An antibody Fv against a Burkholderiales antirestriction protein

An arginine stands on a strand of this target, an antirestriction protein from Burkholderiales, beside a helix that carries both acidic and aromatic side chains. Our starting antibody Fv lies across the two. Every structure here is a computed model, and every outcome is a prediction drawn from those models, with nothing measured.

The target sequence is: MPETTQAESLVPVARLVSDAERMDFLPFYFGPRLMALGEHEVYCWMGELCKDYRGGFWNFYEVSNGGFYMAPATAQRFQVAVEGNGFEGELSADAAGIVATLFTLSHLCFAEGAKGDGGAALVDSFHALRDFVSTHPEAALILRAID

The starting heavy and light chains are: VH: EVQLVQSGAEVKKPGASVKVSCKASGYDITDYEIYWVRQAPGQGLEWIGEIDPERGGTNFNEKFKSRATLTVDTSTSTAYLELSSLRSEDTAVYYCARPRLRDYWGQGTLVTVSS VL: DIQMTQSPSSLSASVGDRVTITCKASQNVRRQLAWFQQKPGKAPKGLIRSATRLLSGVPSRFSGSGSGTDFTLTISSLQPEDFATYYCQQSYSTPWTFGQGTKVEIK

Backbone model:
């Protein structure tokens, strides 16, 4: 078997955070001062974007390039509508979670960008997650939703 | 509880090869990358490479790329570093690590290369 | 390869002191910088990833800052258990190079 190429090892990949490490995720990525607000904002964005969202369990994902996201742990597909840019479309729970997370990071990092290194870290995570989107099966829809 | 347990110390002659094992327990080895780092006596840390156990992809420090092989046996939950054409400069403690939200390291494996 | 240069090479400080260690990259590494602690005879322990993000179980007296080429690890109130050597590492461009280390001795 040929060796895996360097191109595959350079492509960002998402990994599910295990049950044992779930409690570490939010304080690590949002920081202890923003973790409650960050989590709340993700769920609020999901509710605003997806009128058929009814709560449930969420998975947490780390991306190998420093990005992260949260997504509902369900096979349900969601009807996503973005008021600001007119996007309407159906997305998987994973893709909808990525969209909600990108909106959250965009909002929080704008507010935090004037306050130092915490805001800068959220800016980096936004860009890393956005870079990851290019490899996602629903990339075109996600990119249109966040346009 | 997550643990990385490495094989015991090795003494090798120049030109030989060594294979260091790193057995993971307390988690599914395919869920996380495995990092390999070494430290010569009294010196700093040097990254050797990493392996993605799920996909088999590797990244290497170019210094080691021609002599190092990283593998994972998922059936035994064990990662391996093999370093060939050993030189006295390869004398070091070799560590495996699993980076991420929690940082786990093996206890280190001393490899001594002497003529 | 990206060179990582730490300052100082060593320092002595008292319990309760604020300690600052710097790390300079030879090229822009964005915020892809980690900090490690190592005690004699032990494996390294990760403290910080992405320049500013504390790993789980790391005391809040540790903080990281910086971006680009200039980075800082700060210990706000040095404790006796913080006697160790500290390393930075960049993960922007392979090989993931480490700094040469900073030894912190407690008086």
């Amino acid at each position: 078997m040929p060796e895996t190429t360097q191109a595959e090892s350079l492509v960002p990949v998402a990994r599910l955070v295990s049950d044992a490490e779930r409690m570490d995720f939010l304080p690590f990525y949002f920081g202890p001062r923003l973790m409650a607000l960050g989590e709340h904002e993700v769920y609020c964005w999901m509710g605003e974007l997806c009128k058929d969202y009814r709560g449930g369990f969420w998975n947490f994902y780390e991306v190998s390039n420093g990005g992260f996201y949260m997504a509902p742990a369900t096979a349900q597909r969601f009807q996503v509508a973005v008021e600001g840019n007119g996007f309407e479309g159906e997305l998987s729970a994973d893709a909808a979670g990525i969209v909600a997370t990108l909106f959250t990071l965009s909002h929080l990092c704008f507010a935090e960008g004037a306050k130092g290194d915490g805001g800068a870290a959220l800016v980096d995570s936004f860009h890393a997650l956005r870079d990851f989107v290019s490899t996602h099966p629903e990339a075109a829809l996600i990119l249109r939703a966040i346009d | 509880e997550v643990q990385l347990v490495q094989s015991g110390a090795e003494v090798k002659k120049p030109g030989a090869s060594v294979k260091v094992s790193c057995k993971a327990s307390g988690y599914d080895i395919t869920d996380y990358e495995i990092y390999w780092v070494r430290q010569a006596p009294g010196q700093g840390l040097e990254w050797i490479g990493e392996i993605d156990p799920e996909r088999g992809g590797t990244n290497f420090n170019e210094k080691f790329k021609s002599r190092a092989t990283l593998t994972v046996d998922t059936s035994t939950s064990t990662a391996y570093l093999e370093l060939s054409s050993l030189r006295s400069e390869d004398t070091a403690v070799y560590y495996c690590a699993r980076p991420r939200l929690r940082d786990y390291w093996g206890q280190g494996t001393l490899v001594t290369v002497s003529s | 390869d990206i060179q990582m240069t730490q300052s100082p090479s060593s320092l002595s400080a008292s319990v309760g002191d604020r300690v600052t260690i710097t790390c300079k990259a030879s090229q822009n590494v964005r915020r892809q910088l980690a900090w490690f602690q190592q005690k004699p005879g032990k494996a390294p322990k990760g403290l910080i990833r992405s320049a500013t993000r504390l790993l789980s179980g790391v005391p809040s007296r540790f903080s990281g800052s910086g971006s680009g080429t200039d980075f800082t690890l700060t210990i706000s109130s040095l404790q006796p258990e913080d006697f160790a050597t500290y390393y930075c590492q960049q993960s922007y461009s392979t090989p993931w190079t480490f700094g040469q280390g900073t030894k912190v001795e407690i008086k």

Residues are numbered sequentially along each chain, with no antibody numbering scheme. The arginine is target R15, and the helix includes target E21, D24 and F25. Each step mutates the incumbent, the best design so far, and is judged against it.

1. Would you expect heavy-chain L101N to destabilise the complex? Yes, it is predicted to be greatly destabilised. This CDR-H3 leucine nestles among target V17, F25, F28 and Y29 and against E21, D24 and E62. With asparagine, the model finds no convincing placement for the antibody. A polar amide probably pays to shed its water and gains little from so greasy a pocket. The starting design remains the incumbent.

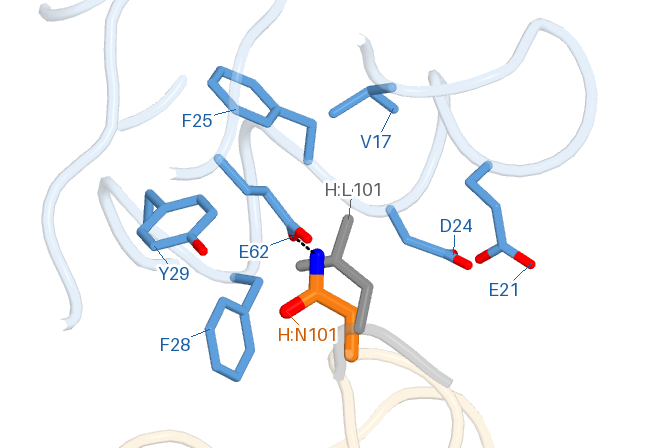
Heavy-chain L101N among target V17, F25, F28 and Y29, with the old side chain gray, the new one orange and target residues blue. In every panel, a dashed line is a polar contact in that particular model; the text follows the consensus of the predictions, so the two can differ.

2. Can we order heavy-chain Y32L without worrying about losing binding? Yes, predicted binding improves. The CDR-H1 tyrosine hydrogen bonds to target E21, whereas leucine makes no lasting contact. The pose shifts, heavy-chain R55 comes to lie against target R15, and the heavy-chain D31 backbone loses its bond to that arginine. The contacts do not clearly explain the gain, though a smaller side chain may let the loops settle better. Y32L enters the incumbent.

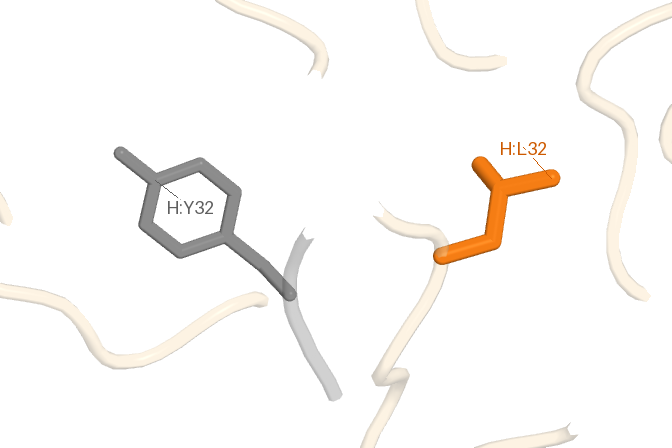
Heavy-chain Y32L, with the old binder laid onto the new pose and no target residue near enough to draw.

3. If the variant with heavy-chain R55F and R102G were made, would it lose grip on the target? Yes, its modelled grip loosens drastically. R55, in CDR-H2, rests on target V13 and R15. R102, in CDR-H3, forms a salt bridge with target D24 and hydrogen bonds to A20 and E21. The variant has no reliable docking. Glycine removes a charge suited to the acidic helix and may slacken the loop, but we cannot separate that from the phenylalanine's effect. Both mutations are dropped.

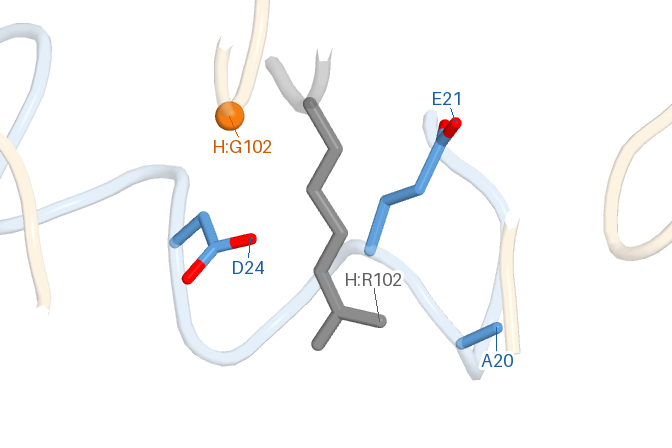
Heavy-chain R102G beside target A20, E21 and D24.

4. Can anyone tell me whether heavy-chain R100H improves affinity? No, predicted affinity drops sharply. This CDR-H3 arginine lies against target R15, positive beside positive, which looks like a flaw. Histidine instead hydrogen bonds to target E21 and E62, but the pose moves and its neighbours L101 and R102 lose contacts with E21. The long arginine may be holding the loop in register, so we keep it.

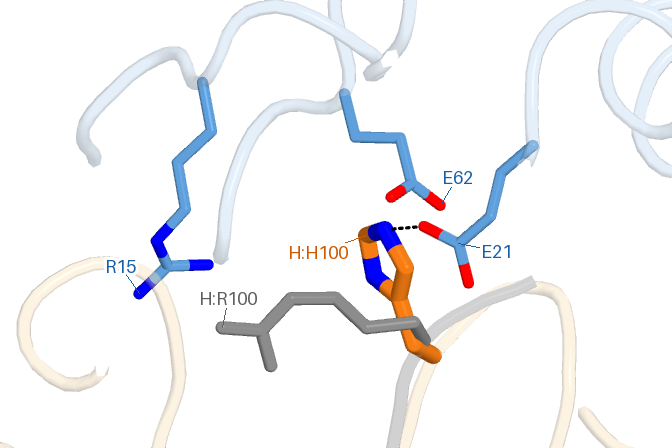
Heavy-chain R100H with target R15, E21 and E62.

5. Is light-chain L54W harmful or helpful to the complex? Harmful, by prediction. This CDR-L2 position only grazes target F28, whether it holds leucine or tryptophan. The pose shifts and heavy-chain R55 comes away from target R15. The large ring seems to disturb the fit without finding a surface to cover. Leucine stays.

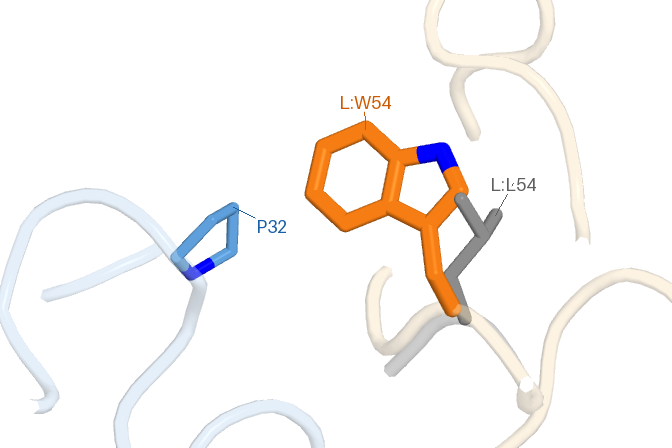
Light-chain L54W near target P32.

6. Would you expect heavy-chain R55Y with light-chain R53V to destabilise the complex? Yes, the modelled complex is severely destabilised. Light-chain R53, in CDR-L2, stretches over target F28, Y29 and A121 and hydrogen bonds to S125 and the Y29 backbone. Valine has neither that reach nor a polar tip, and the variant finds no dependable binding position. As in step 3, however, an aromatic ring also replaces heavy-chain R55 beside target V13 and R15, so blame remains uncertain. Neither mutation is kept.

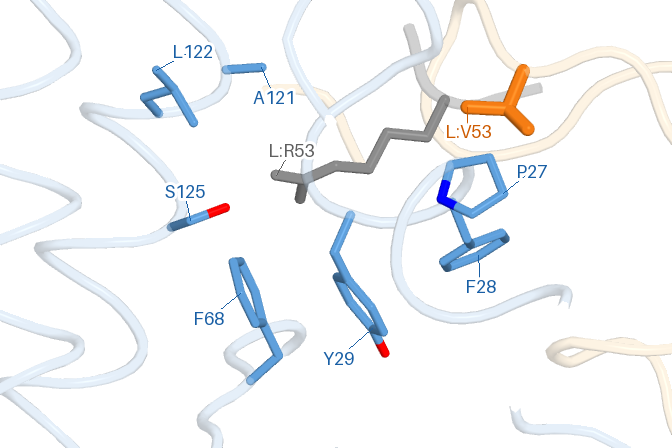
Light-chain R53V with target F28, Y29, A121 and S125.

7. Can we safely order heavy-chain T30S, D31T and R100M together? No, binding likely drops. In CDR-H1, position 30 makes no stable contact either way, and threonine loses D31's faint touch on target R15. Methionine at 100 leaves R15 for target E21, the pose shifts, and heavy-chain R102 loses its backbone bond to E21. The echo of step 4 points toward R100M, without isolating it. The incumbent stands.

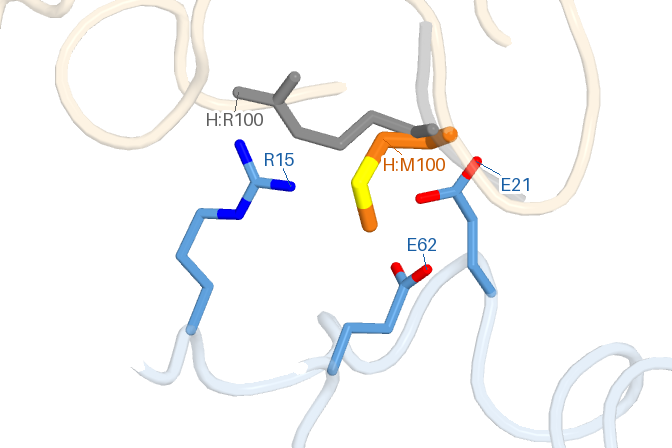
Heavy-chain R100M with target R15, E21 and E62.

8. Would a heavy-chain E33Y variant lose its grip? Yes, the predicted grip is far weaker. In the incumbent, this CDR-H1 glutamate forms a salt bridge with target R15. With tyrosine, the model cannot place the antibody with any assurance. A ring can stack on arginine, but this spot apparently needs the negative charge, or lacks room for the bulk. Glutamate stays.

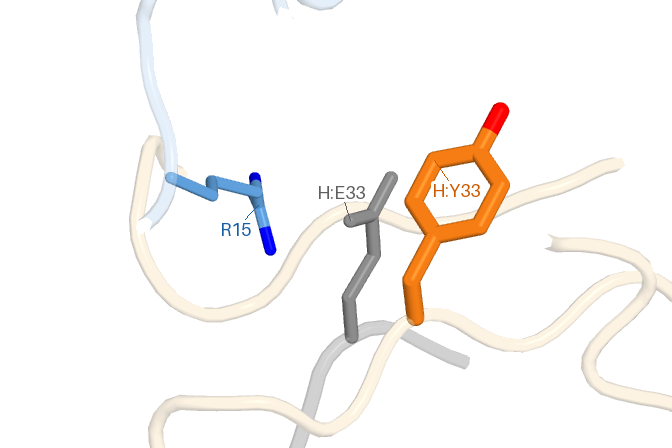
Heavy-chain E33Y beside target R15.

9. Would you tell me whether heavy-chain L32G with light-chain S56K and S93A improves affinity? Yes, computed affinity improves greatly. Lysine in CDR-L2 turns serine's hydrogen bond with target D24 into a salt bridge. Glycine just brushes target R15, and alanine in CDR-L3 gives up a slight touch on target T5. Elsewhere, heavy-chain R100 gains a bond to the R15 backbone and escapes the close like-charge contact, while light-chain W96 meets target L10. Extra room at position 32 could permit this settling, but no mutation earns the credit alone. All three join the incumbent.

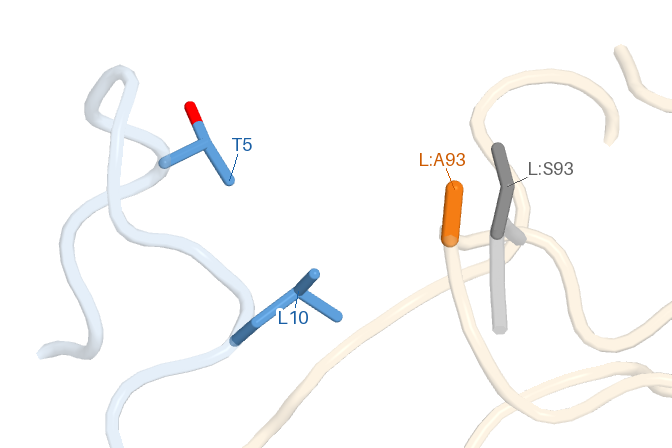
Light-chain S93A near target T5 and L10.

10. Are heavy-chain R55N and light-chain K56S together harmful or helpful? Neither; the prediction is roughly neutral. Asparagine loses a hydrogen bond to the target A14 backbone but relieves the like-charge approach to R15. Serine returns the D24 salt bridge to a hydrogen bond. Unless the effects cancel, neither side chain is essential, which casts doubt on lysine as the source of step 9's gain. The incumbent is unchanged.

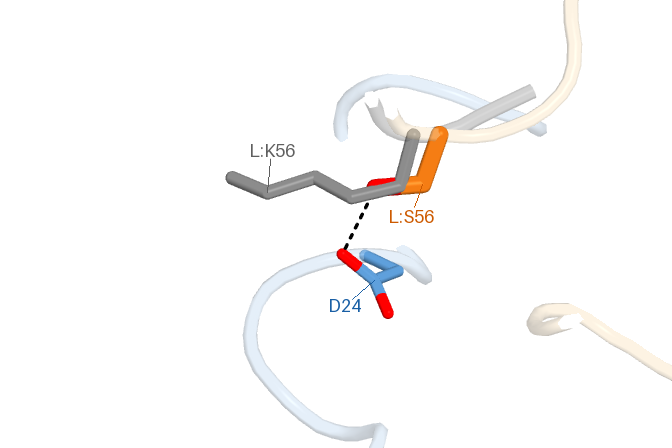
Light-chain K56S beside target D24.

11. Would you expect light-chain V29I and T52S to destabilise the complex? No, it is likely stabilised. Position 29, in CDR-L1, stays clear of the target, and serine in CDR-L2 rests on target D117 as threonine did. The gains lie nearby, where light-chain R31 and the backbone of framework G66 form new hydrogen bonds with D117. Adding a methyl group in one loop and removing one in the other may ease the light chain onto this helix. Both are carried forward.

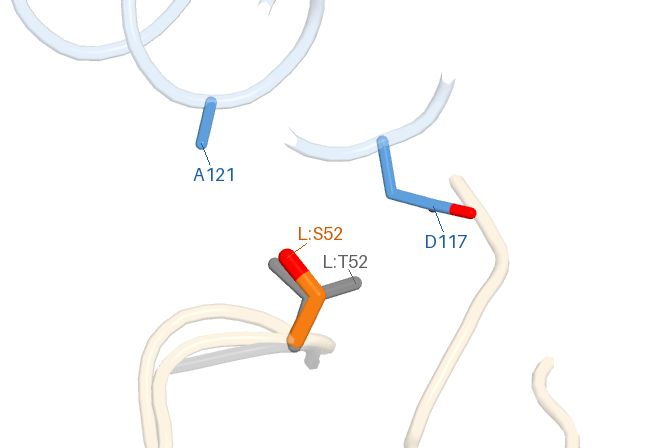
Light-chain T52S with target D117 and A121.

12. Can we order heavy-chain R100Y without fear for binding? No, predicted binding falls steeply. By now the arginine hydrogen bonds to the backbone of target R15 and L16 and forms a salt bridge with E62. Tyrosine merely leans on R15 and E62, and heavy-chain E33 and D52 lose their salt bridges to R15. As with histidine and methionine, the damage spreads, suggesting that R100 organises its surroundings. It stays.

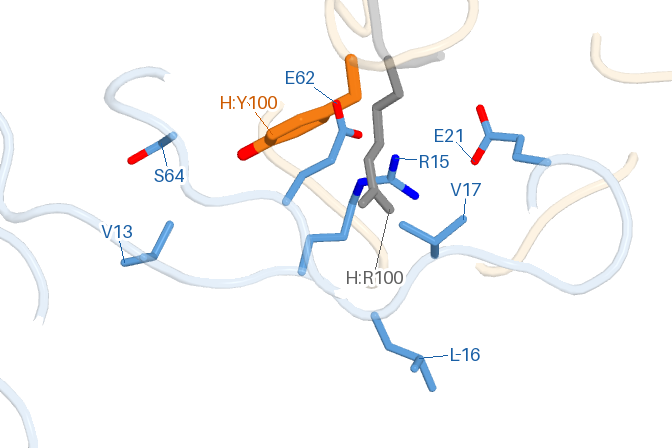
Heavy-chain R100Y with target R15, L16 and E62.

13. With heavy-chain D31L and light-chain P95M, would the antibody lose grip? Yes, its grip is predicted to loosen greatly. Leucine removes a negative charge close to target E21 but makes no firm contact, and CDR-L3 position 95 has none before or after. The light chain gains contacts around target A7, S9 and L10, while its R31 and S52 lose their hold on D117. Losing proline's rigidity might reshape the loop, though either mutation could be responsible. Both are discarded.

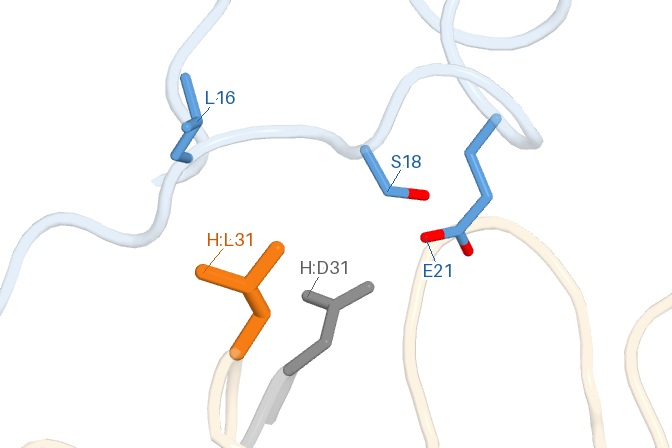
Heavy-chain D31L near target L16, S18 and E21.

14. Do light-chain R49M and S52R improve affinity? No, modelled affinity is much lower. Framework position 49 lies against target F28 with either residue. The new arginine leaves target D117 for A120 and A121 and forms a salt bridge with D124. Meanwhile, heavy-chain R100 and L101 lose hydrogen bonds to target R15, L16 and E21. An attractive local charge pair may come at the expense of CDR-H3's seating, although the methionine could contribute. We keep neither.

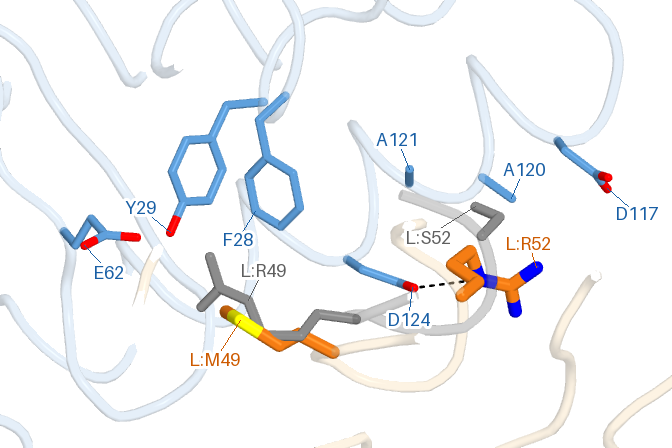
Light-chain R49M and S52R with target F28, D117, A120, A121 and D124.

15. Is light-chain T94L harmful or helpful? Neither, as the predicted change is negligible. Both side chains touch target L10 from CDR-L3. Light-chain I2 and Q27 pick up contacts with target A7, while light-chain R31 loses its bond to the D117 backbone. Extra hydrophobic bulk seems to buy little on this target loop, and threonine stays.

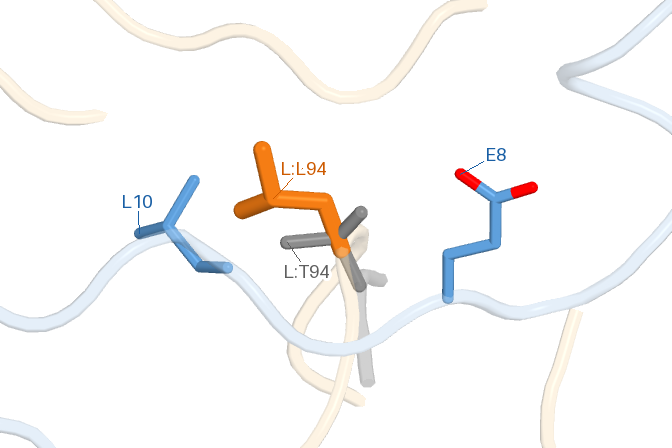
Light-chain T94L beside target E8 and L10.

The best design is the incumbent from step 11, carrying heavy-chain Y32G and light-chain V29I, T52S, S56K and S93A. It is predicted to bind far better than the start, with a confidently modelled interface.

Its sequences are: VH: EVQLVQSGAEVKKPGASVKVSCKASGYDITDGEIYWVRQAPGQGLEWIGEIDPERGGTNFNEKFKSRATLTVDTSTSTAYLELSSLRSEDTAVYYCARPRLRDYWGQGTLVTVSS VL: DIQMTQSPSSLSASVGDRVTITCKASQNIRRQLAWFQQKPGKAPKGLIRSASRLLKGVPSRFSGSGSGTDFTLTISSLQPEDFATYYCQQSYATPWTFGQGTKVEIK

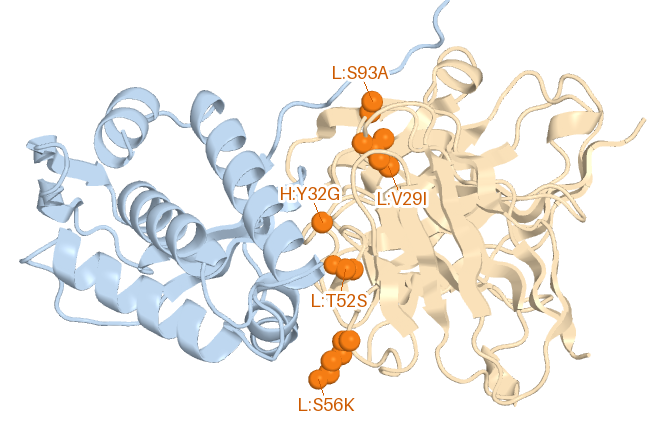
The final complex, with the target pale blue, the binder pale orange and side chains that differ from the start as orange spheres.

What does this target want from a binder? The predictions favor a hydrophobic heavy-chain L101 among target V17, F25 and F28, an acidic heavy-chain E33 facing target R15, and arginine at heavy-chain 100, reaching both E62 and the backbone of that strand. These positions have the clearest support from single mutations. The models also pair heavy-chain D52 with target R15, heavy-chain R98 and R102 with E21 and D24, and light-chain R30 and R31 with D124 and D117, while light-chain R53 covers F28 and Y29. None of those is tested alone.

Around this core, the predictions favor small residues at heavy-chain 32 and light-chain 52, and appear tolerant of lysine or serine at light-chain 56 and threonine or leucine at light-chain 94. They argue against a polar side chain in the hydrophobic pocket, rings at heavy-chain 33 and 100 or light-chain 54, and any new contact that unseats CDR-H3 or pulls the light chain off target D117.